# Fitting a nanobody to a bacterial helix-turn-helix protein

An arginine at the end of a helix is the landmark of this site, offering both a positive charge and a long side chain to lean on. It belongs to the target, a bacterial HTH cro/C1-type domain-containing protein, and the binder is a 117-residue nanobody. All structures and binding effects described here are computed, and none has been tested at the bench.

Target sequence: MIEIERGSGNVYADLGMPDAEEMRVKAQLAAKIAEIIKTRKWTQQHAARLLGMTQPKLSNMLRGQFRGVSEAKMLDCLAKLGRDVQIVVGPDRHTEAEGHIEVVFAA

Starting nanobody: QVQLQESGGGLVQPGGSLRLSCAASGSLSDFFILGWYRQAPGKQRELVAAIIGGDDIRYADSVKGRFTISRDNAKNTVYLQMNSLKPEDTAVYYCTAYTALYDLDYWGQGTQVTVSS

Backbone model:
């Protein structure tokens, strides 16, 4: 039986990465790009040409090696894949605690 | 959904070796992070080893040089080779897999490793 847990919620933080929150956001974006490419049954070579990347760079990103790819580039990739991307800034938290950046994918 | 099943735990003498296996119900290439955590009685769960992005391997300081994480994509299985075991390695060991799509961590049910004379 597999337990699904959303506790502290950031595996990159558990790995001790100082940029863990950024990595979590990038991972979610990269995974969505990978899902779209897979669903369309595209080769990585074809997808790389469309997304304006070398095939090796795309391959690395899609397998989880994306630290060097900016979030802006990943958003651009989603747009090129035909996805509207909306950035929504939530209301004032009225606390001194920092807000969190979260990626949400529409159904 | 993904199922993870650990095996290979047991009782071993100090200095001995065990190999843990974790069979996944899906392709390992679908996960950005594959790893092992452990939890000893009365202690917090701690990372033991992880494979990040297919080939970036990280170990807890306490196991470096003694434990080796590896994987076999054809068998959808992750391994933890544990050598030179010490009593402080006694814990339940959990296989984990992170899918970034929907930001989910999958955990197995755990396998007990006991290192005792």
């Amino acid at each position: 039986m597999i337990e699904i847990e959303r506790g502290s919620g950031n595996v990159y933080a558990d790995l001790g990465m100082p940029d863990a929150e950024e990595m979590r956001v990038k991972a979610q974006l990269a995974a969505k790009i990978a899902e779209i490419i897979k669903t369309r049954k595209w080769t990585q070579q074809h997808a790389a040409r469309l997304l304006g990347m070398t095939q090796p760079k795309l391959s690395n990103m899609l397998r989880g090696q994306f630290r060097g790819v900016s979030e802006a580039k990943m958003l651009d990739c989603l747009a090129k894949l035909g996805r509207d991307v909306q950035i929504v800034v939530g209301p004032d938290r009225h606390t001194e605690a920092e807000g969190h950046i979260e990626v949400v994918f529409a159904a | 959904q993904v199922q993870l099943q650990e095996s290979g735990g047991g009782l071993v003498q100090p200095g001995g070796s065990l190999r843990l296996s974790c069979a996944a119900s899906g392709s390992l290439s679908d996960f950005f992070i594959l790893g092992w955590y452990r939890q000893a009685p009365g202690k917090q769960r701690e990372l033991v080893a992880a494979i990040i992005g297919g080939d970036d391997i990280r170990y807890a300081d306490s196991v470096k040089g003694r434990f080796t994480i590896s994987r076999d994509n054809a068998k959808n299985t992750v391994y933890l080779q544990m050598n030179s075991l010490k009593p402080e390695d006694t814990a339940v060991y959990y296989c984990t897999a992170y899918t970034a799509l929907y930001d989910l961590d999958y955990w197995g049910q755990g396998t007990q490793v006991t290192v005792s004379s």

Numbering runs sequentially along each chain, without an antibody scheme. The arginine is target Arg63, which initially meets Phe32 from the nanobody's first binding loop (CDR1) and Asp55 from CDR2. CDR3 lies against the helix carrying target Arg24 and Ala27.

Every swap is in the nanobody. Each variant is built on and compared with the reference, the best design so far.

## 1. Phe32Trp + Asp105Glu

Phe32 rests against target Ala27, Ala30, Ala31, Arg63, Gly64 and Phe66, while Asp105 has no lasting partner. The pair of swaps is expected to hurt binding. Tryptophan keeps the same neighbours, but Glu105 sits near the negative target Asp14, and nanobody Asp30 loses its salt bridge to target Lys38. Either electrostatic change could contribute.

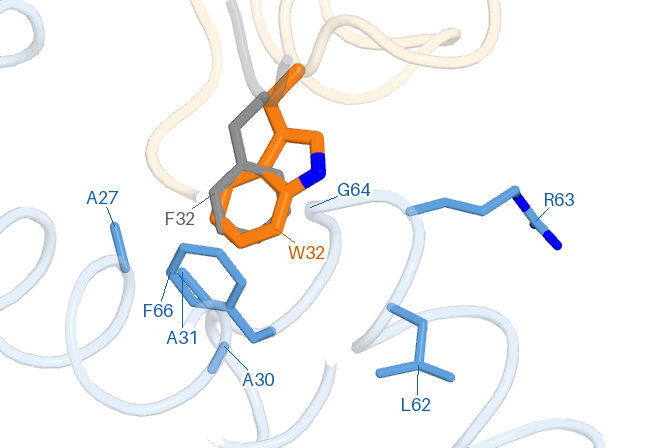
Phe32Trp among target Ala27, Ala30, Ala31, Arg63 and Phe66, with the old side chain gray, the new one orange and target residues blue. Dashes in these pictures mark polar contacts in a single prediction; only those that persist from model to model count as bonds in the text.

## 2. Ile33Met + Ala100Leu

Ile33 touches a hydrophobic patch formed by target Val11, Tyr12 and Leu15; Ala100 touches target Ala27. This variant is expected to hurt considerably. It has no reliable modelled position on the target, so its contacts cannot be interpreted. Both side chains grow longer, making crowding one possibility.

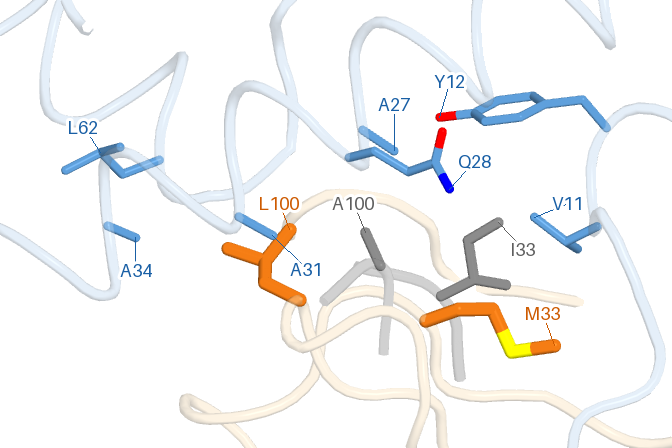
Ala100Leu and Ile33Met near target Val11, Tyr12, Ala27 and Gln28.

## 3. Phe32Tyr + Gly53Tyr

Phe32 lies between the target's alanines and Phe66, and the backbone of Gly53 hydrogen-bonds to target Gln65. Together, the tyrosines are expected to hurt badly, and the docking becomes uncertain. One adds a hydroxyl in largely nonpolar surroundings, and the other puts a ring where there was no side chain. Either might be hard to accommodate.

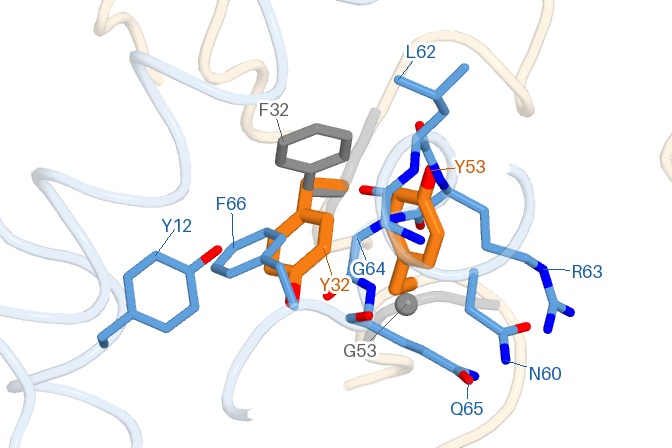
Phe32Tyr and Gly53Tyr, with the variant laid onto the reference pose, near target Arg63, Gly64, Gln65 and Phe66.

## 4. Ala50Tyr + Leu101His

Ala50 grazes target Leu15, and Leu101 lies across target Ala31, Lys32 and Glu35. Predicted binding suffers heavily, with no trustworthy arrangement of the chains. Tyrosine may need more room than is available, or histidine may be too polar a substitute for leucine.

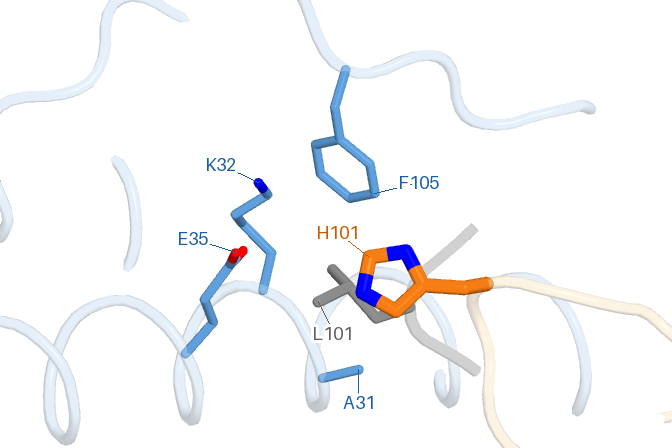
Leu101His beside target Ala31, Lys32, Glu35 and Phe105.

## 5. Leu101Lys + Tyr102Trp

Leu101 again gives up its place on the target helix, this time with Tyr102, which only brushes target Glu35. The change is expected to hurt. Lys101 forms a salt bridge with Glu35 but loses the leucine's packing, and Trp102 finds no stable partner. An exposed ion pair competes with water and may not repay the lost nonpolar contact.

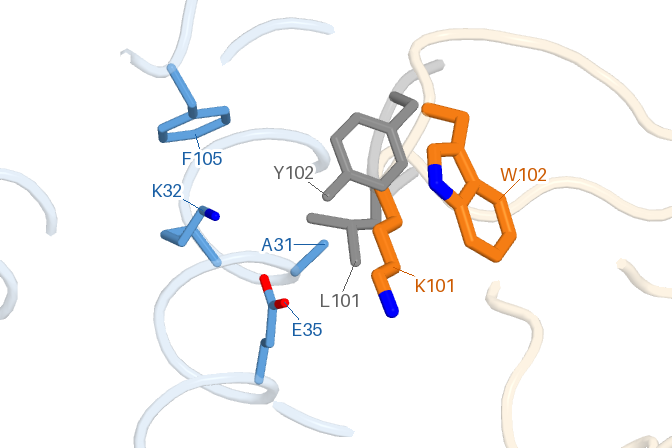
Leu101Lys and Tyr102Trp near target Ala31, Lys32, Glu35 and Phe105.

## 6. Ile57Pro + Asp105Trp

Neither Ile57 in CDR2 nor Asp105 in CDR3 holds a persistent target contact. These swaps are expected to help, and both enter the reference. Trp105 makes a backbone-to-backbone hydrogen bond with target Glu5, although Phe32 slips off target Ala30 and Ala31. Removing a negative charge near target Glu5 and Asp14 may be useful. Pro57 remains out of contact but could stiffen its loop, so the credit cannot be divided.

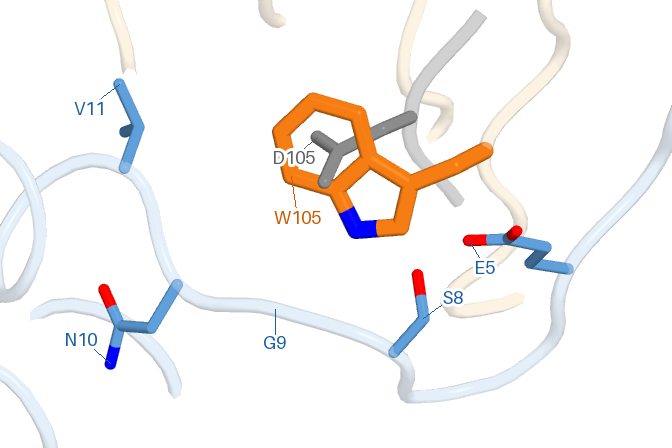
Asp105Trp beside target Glu5, Ser8, Gly9, Asn10 and Val11.

## 7. Asp55Ala + Ala100Asn

Asp55 forms a salt bridge with target Arg63, and Ala100 sits against target Ala27. Replacing both is expected to hurt severely. Ala55 loses contact and the nanobody shifts. Asn100 hydrogen-bonds to target Tyr12 and the Gly64 backbone, but Phe32 leaves target Ala27 and Phe66, and nanobody Tyr37 loses its bond to target Asp14. The new bonds apparently cannot make up for the disturbed fit.

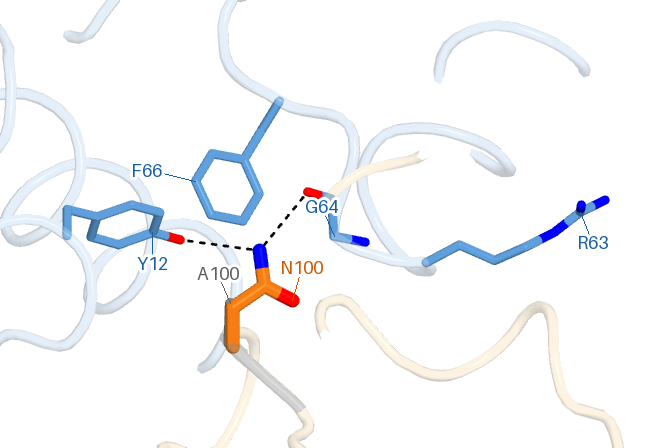
Ala100Asn near target Tyr12, Arg63, Gly64 and Phe66, with the old binder laid onto the new pose.

## 8. Thr99Asp

Thr99 lies in CDR3 without a regular partner on the target. This single swap is expected to help and is carried forward. Asp99 has no regular partner either, but Phe32 regains target Ala30 and Ala31, and nanobody Gln3 reaches target Ile2. Some packing on target Val11 and Tyr12 is lost. The benefit is presumably indirect, perhaps through loop shape or overall charge.

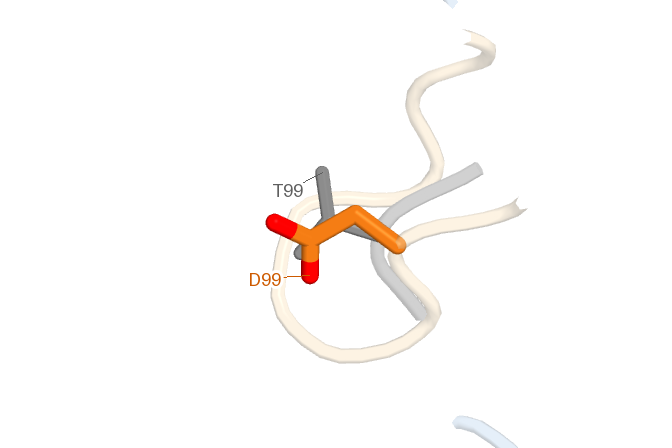
Thr99Asp, with no target residue close enough to be drawn.

## 9. Gly53Leu + Leu104His

Gly53 bonds through its backbone to target Gln65, while Leu104 leans on target Ile4 and Arg6. In the model, the swaps hurt binding. Leu53 touches target Arg63 and nanobody Gly54 takes up a bond to Gln65, but Asp55 loses its own. His104 disengages, and nanobody Trp105 and Trp107 lose their hydrogen bonds to target Glu5. Both regions are disturbed, so either swap could be responsible.

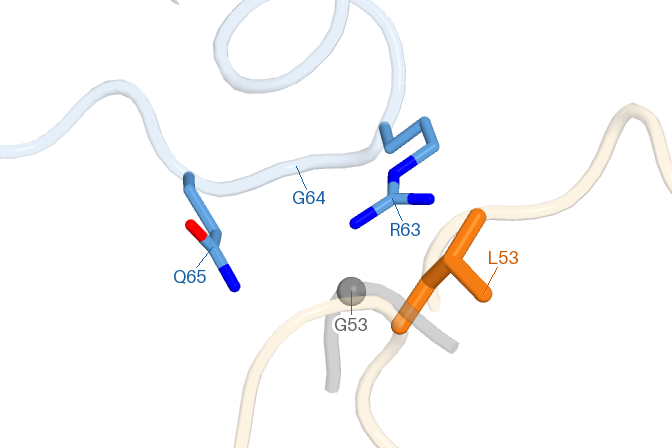
Gly53Leu beside target Arg63, Gly64 and Gln65.

## 10. Phe32Asp + Asp103Gly

Phe32 fills its pocket, now also touching target Leu62. Asp103 forms a salt bridge with target Arg24, lies against Gln28 and shares a backbone hydrogen bond with Gly7. The swaps are expected to hurt greatly, and no dependable complex emerges. Putting a charge in a largely hydrophobic pocket while deleting a salt bridge plausibly removes two anchors at once.

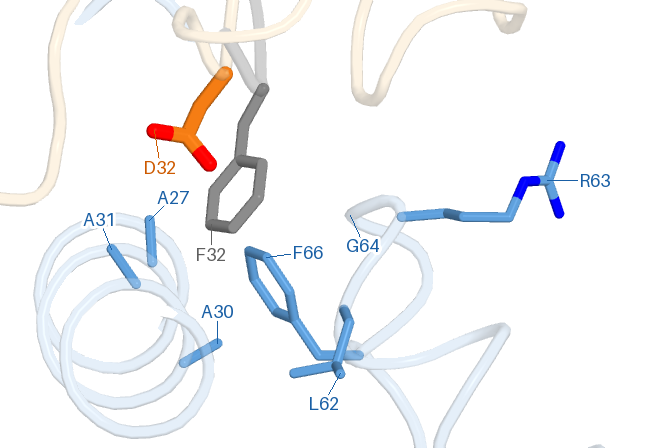
Phe32Asp among target Ala27, Ala30, Ala31, Leu62 and Phe66.

## 11. Ile33Pro + Asp103Arg

Ile33 covers target Val11 and Tyr12, and Asp103 pairs with target Arg24. Here the expected effect is to hurt binding. Proline keeps both contacts, while Arg103 gains a salt bridge to target Glu102 but brings positive charge close to Arg24. That repulsion is a likely cost, along with Phe32 losing target Ala30 and Leu62.

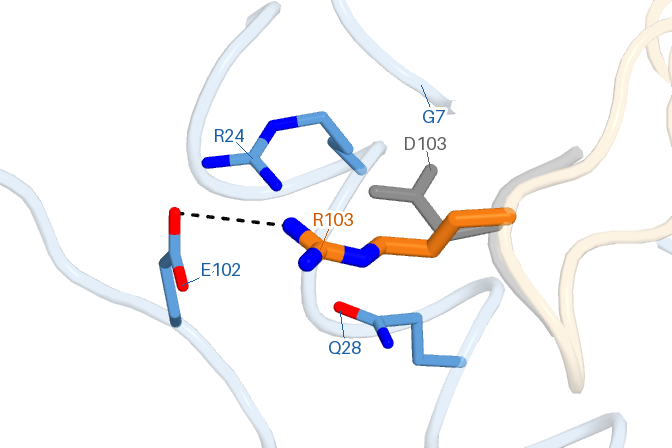
Asp103Arg near target Gly7, Arg24, Gln28 and Glu102.

## 12. Leu104Val + Trp105Leu

Leu104 touches target Ile4 and Arg6. Trp105 rests on target Glu5 and Val11 and has a backbone bond to Glu5. The smaller pair is expected to help and becomes part of the reference. Val104 retains only Arg6, Leu105 just skims Glu5, and nanobody Tyr98 gains packing on Val11. Less bulk may let CDR3 settle more comfortably, though the contacts alone do not explain the gain.

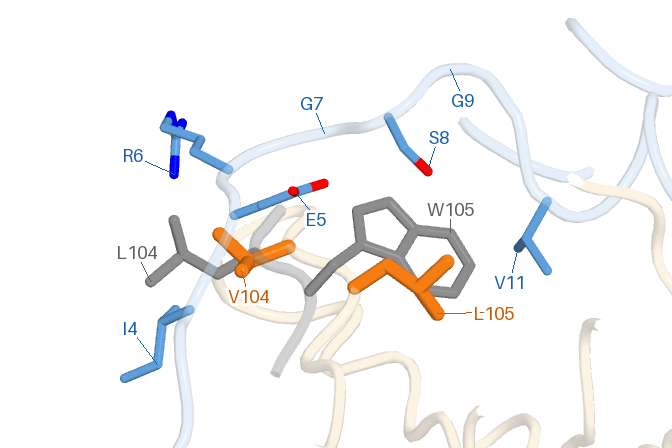
Trp105Leu and Leu104Val along target Ile4, Glu5, Arg6 and Val11.

## 13. Asp55Pro + Tyr98Trp

Asp55 links to target Arg63 and Gln65, while Tyr98 sits on target Val11. This combination is expected to hurt. Trp98 spreads onto target Tyr12, Arg24 and Ala27, but Pro55 hardly reaches Gln65, and Gly53 loses its backbone bond to Arg63. The broken polar network probably outweighs any benefit from the larger ring.

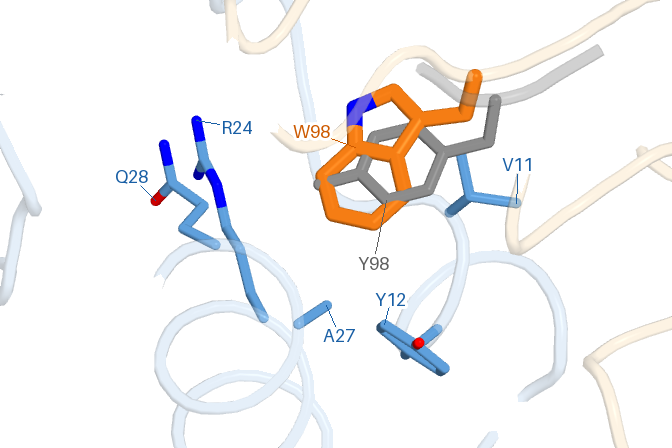
Tyr98Trp near target Val11, Tyr12, Arg24, Ala27 and Gln28.

## 14. Ile52Leu + Ala100Tyr

Ile52 contacts target Leu15, and Ala100 faces target Ala27. The prediction is that these swaps hurt a great deal. Both touch more of the target: Leu52 adds Tyr12 and Met17, and Tyr100 adds Tyr12, Arg24 and Gln28. However, Phe32 loses target Leu62 and Gly53 loses its bond to target Arg63. The tyrosine may act as a wedge where alanine allows a close approach.

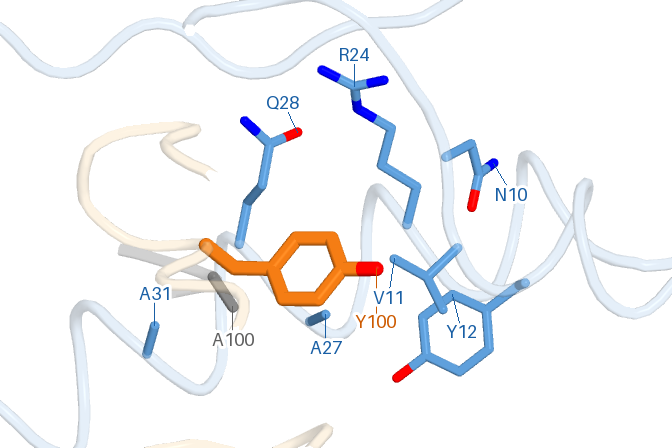
Ala100Tyr among target Tyr12, Arg24, Ala27 and Gln28.

## 15. Gly53Thr + Asp103His

The Gly53 backbone bonds to target Arg63 and Gln65, and Asp103 pairs with target Arg24. Changing them is expected to hurt. Thr53 keeps the Gln65 bond and His103 finds the backbone of target Gly9. The Arg24 salt bridge disappears, however, as do Asp55's links to Arg63 and Gln65. Leaving both arginines without their acidic partners is the likely cost.

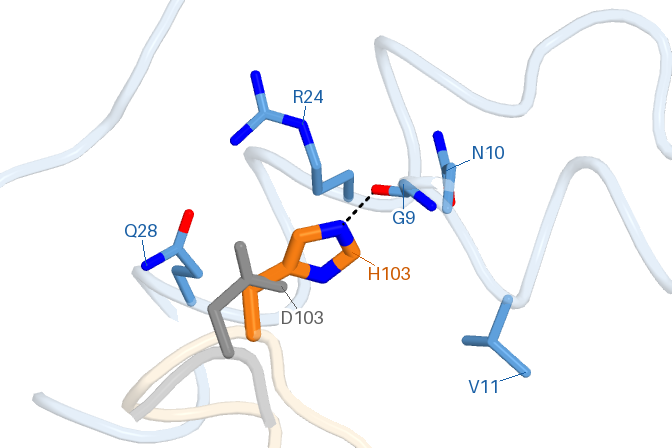
Asp103His beside target Gly9, Asn10, Arg24 and Gln28.

## 16. Phe32Trp + Asp103Ser

Phe32 occupies the pocket by target Leu62 and Phe66, and Asp103 engages target Arg24 and Gln28. Binding is predicted to be hurt. Trp32 retains the pocket contacts and adds a hydrogen bond to the Leu62 backbone. Ser103 still touches Arg24 but cannot form a salt bridge. The missing charge is the simpler explanation, although tryptophan is never tested alone.

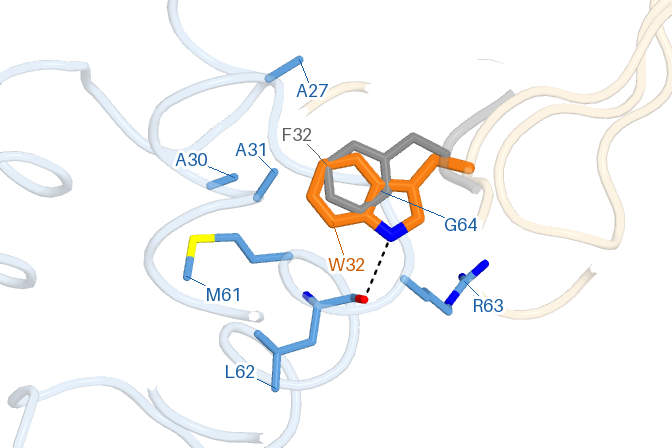
Phe32Trp among target Ala27, Ala30, Ala31, Leu62 and Arg63.

## 17. Asp55Gly + Tyr98Lys

Asp55 holds target Arg63 and Gln65, and Tyr98 covers target Val11. These swaps are expected to hurt substantially. Gly55 lets go, while Lys98 keeps Val11 and bonds to the target Gly9 backbone but sits near the positive target Arg24. The nanobody shifts, pulling Phe32 off the target's alanines. A lost attraction and a new repulsion probably act together.

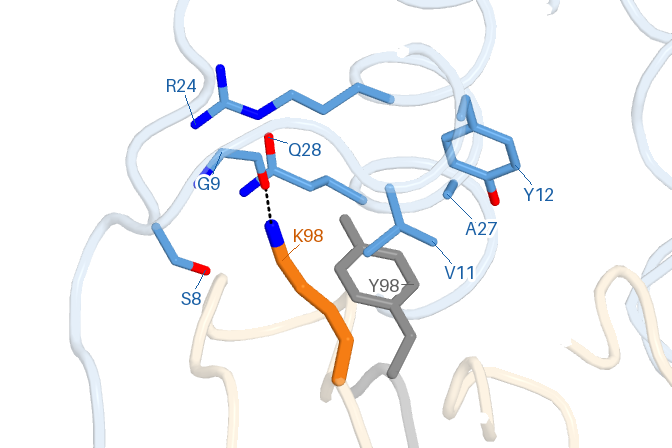
Tyr98Lys near target Gly9, Val11, Tyr12 and Arg24.

## 18. Asp30Ser + Val104Pro

Asp30 forms a salt bridge with target Lys38, and Val104 leans on target Arg6. The pair is expected to hurt. Neither replacement keeps a lasting contact, and Phe32 loses target Leu62. Serine lacks the charge to pair with lysine, and proline may bend CDR3 unfavorably.

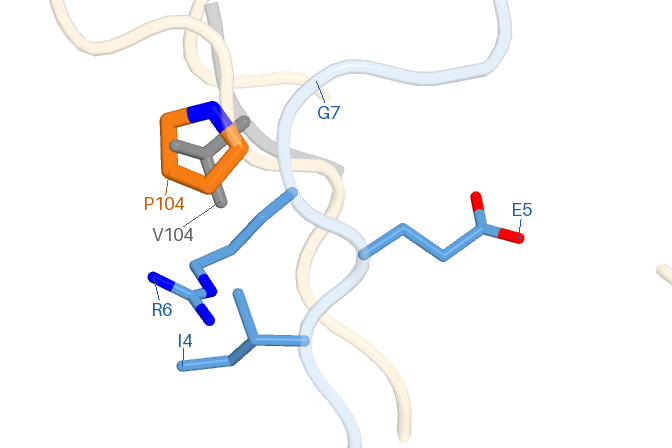
Val104Pro alongside target Ile4, Glu5, Arg6 and Gly7.

## 19. Arg58Asn

Arg58 in CDR2 lies against target Leu15. The swap is expected to make little difference, and the reference keeps arginine. The shorter Asn58 only grazes Leu15, suggesting that this contact contributes little or that its loss is offset by removing the charge.

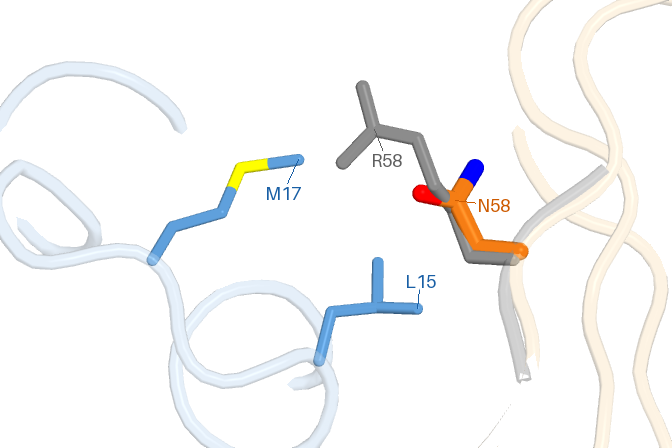
Arg58Asn beside target Leu15 and Met17.

## The best design and what the target favors

Variant 12 is the best overall, differing from the start by Ile57Pro + Thr99Asp + Leu104Val + Asp105Leu. It is predicted to bind far better than the starting nanobody, with a confidently modelled interface.

Final nanobody: QVQLQESGGGLVQPGGSLRLSCAASGSLSDFFILGWYRQAPGKQRELVAAIIGGDDPRYADSVKGRFTISRDNAKNTVYLQMNSLKPEDTAVYYCTAYDALYDVLYWGQGTQVTVSS

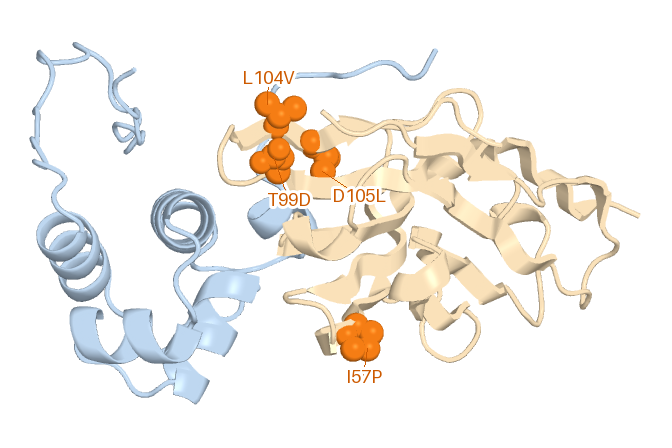
The final complex, with the target pale blue, the nanobody pale orange and side chains that differ from the start shown as orange spheres.

The predictions favor keeping the original core and tuning the loops around it. That core has Phe32 in the pocket lined by target Ala27, Ala30, Ala31, Leu62 and Phe66, and hydrophobic Leu101 on the helix beside it. Nanobody Ile33, Leu47, Ile52 and Tyr98 cover the patch at target Val11, Tyr12 and Leu15. Acidic side chains suit the target's positive charges: Asp30 for Lys38, Asp55 for Arg63 and Asp103 for Arg24. From the framework, Tyr37 bonds to target Asp14 and Arg45 pairs with target Glu5.

The models also favor glycine at nanobody position 53, alanine at 100, aspartate at 99 and moderately sized nonpolar residues at 104 and 105. Because most swaps come in pairs, these preferences are largely inferences. On that evidence, avoid bulk at 53 and 100, charge in the Phe32 pocket, positive residues near target Arg24, and trading an established salt bridge for extra surface contact.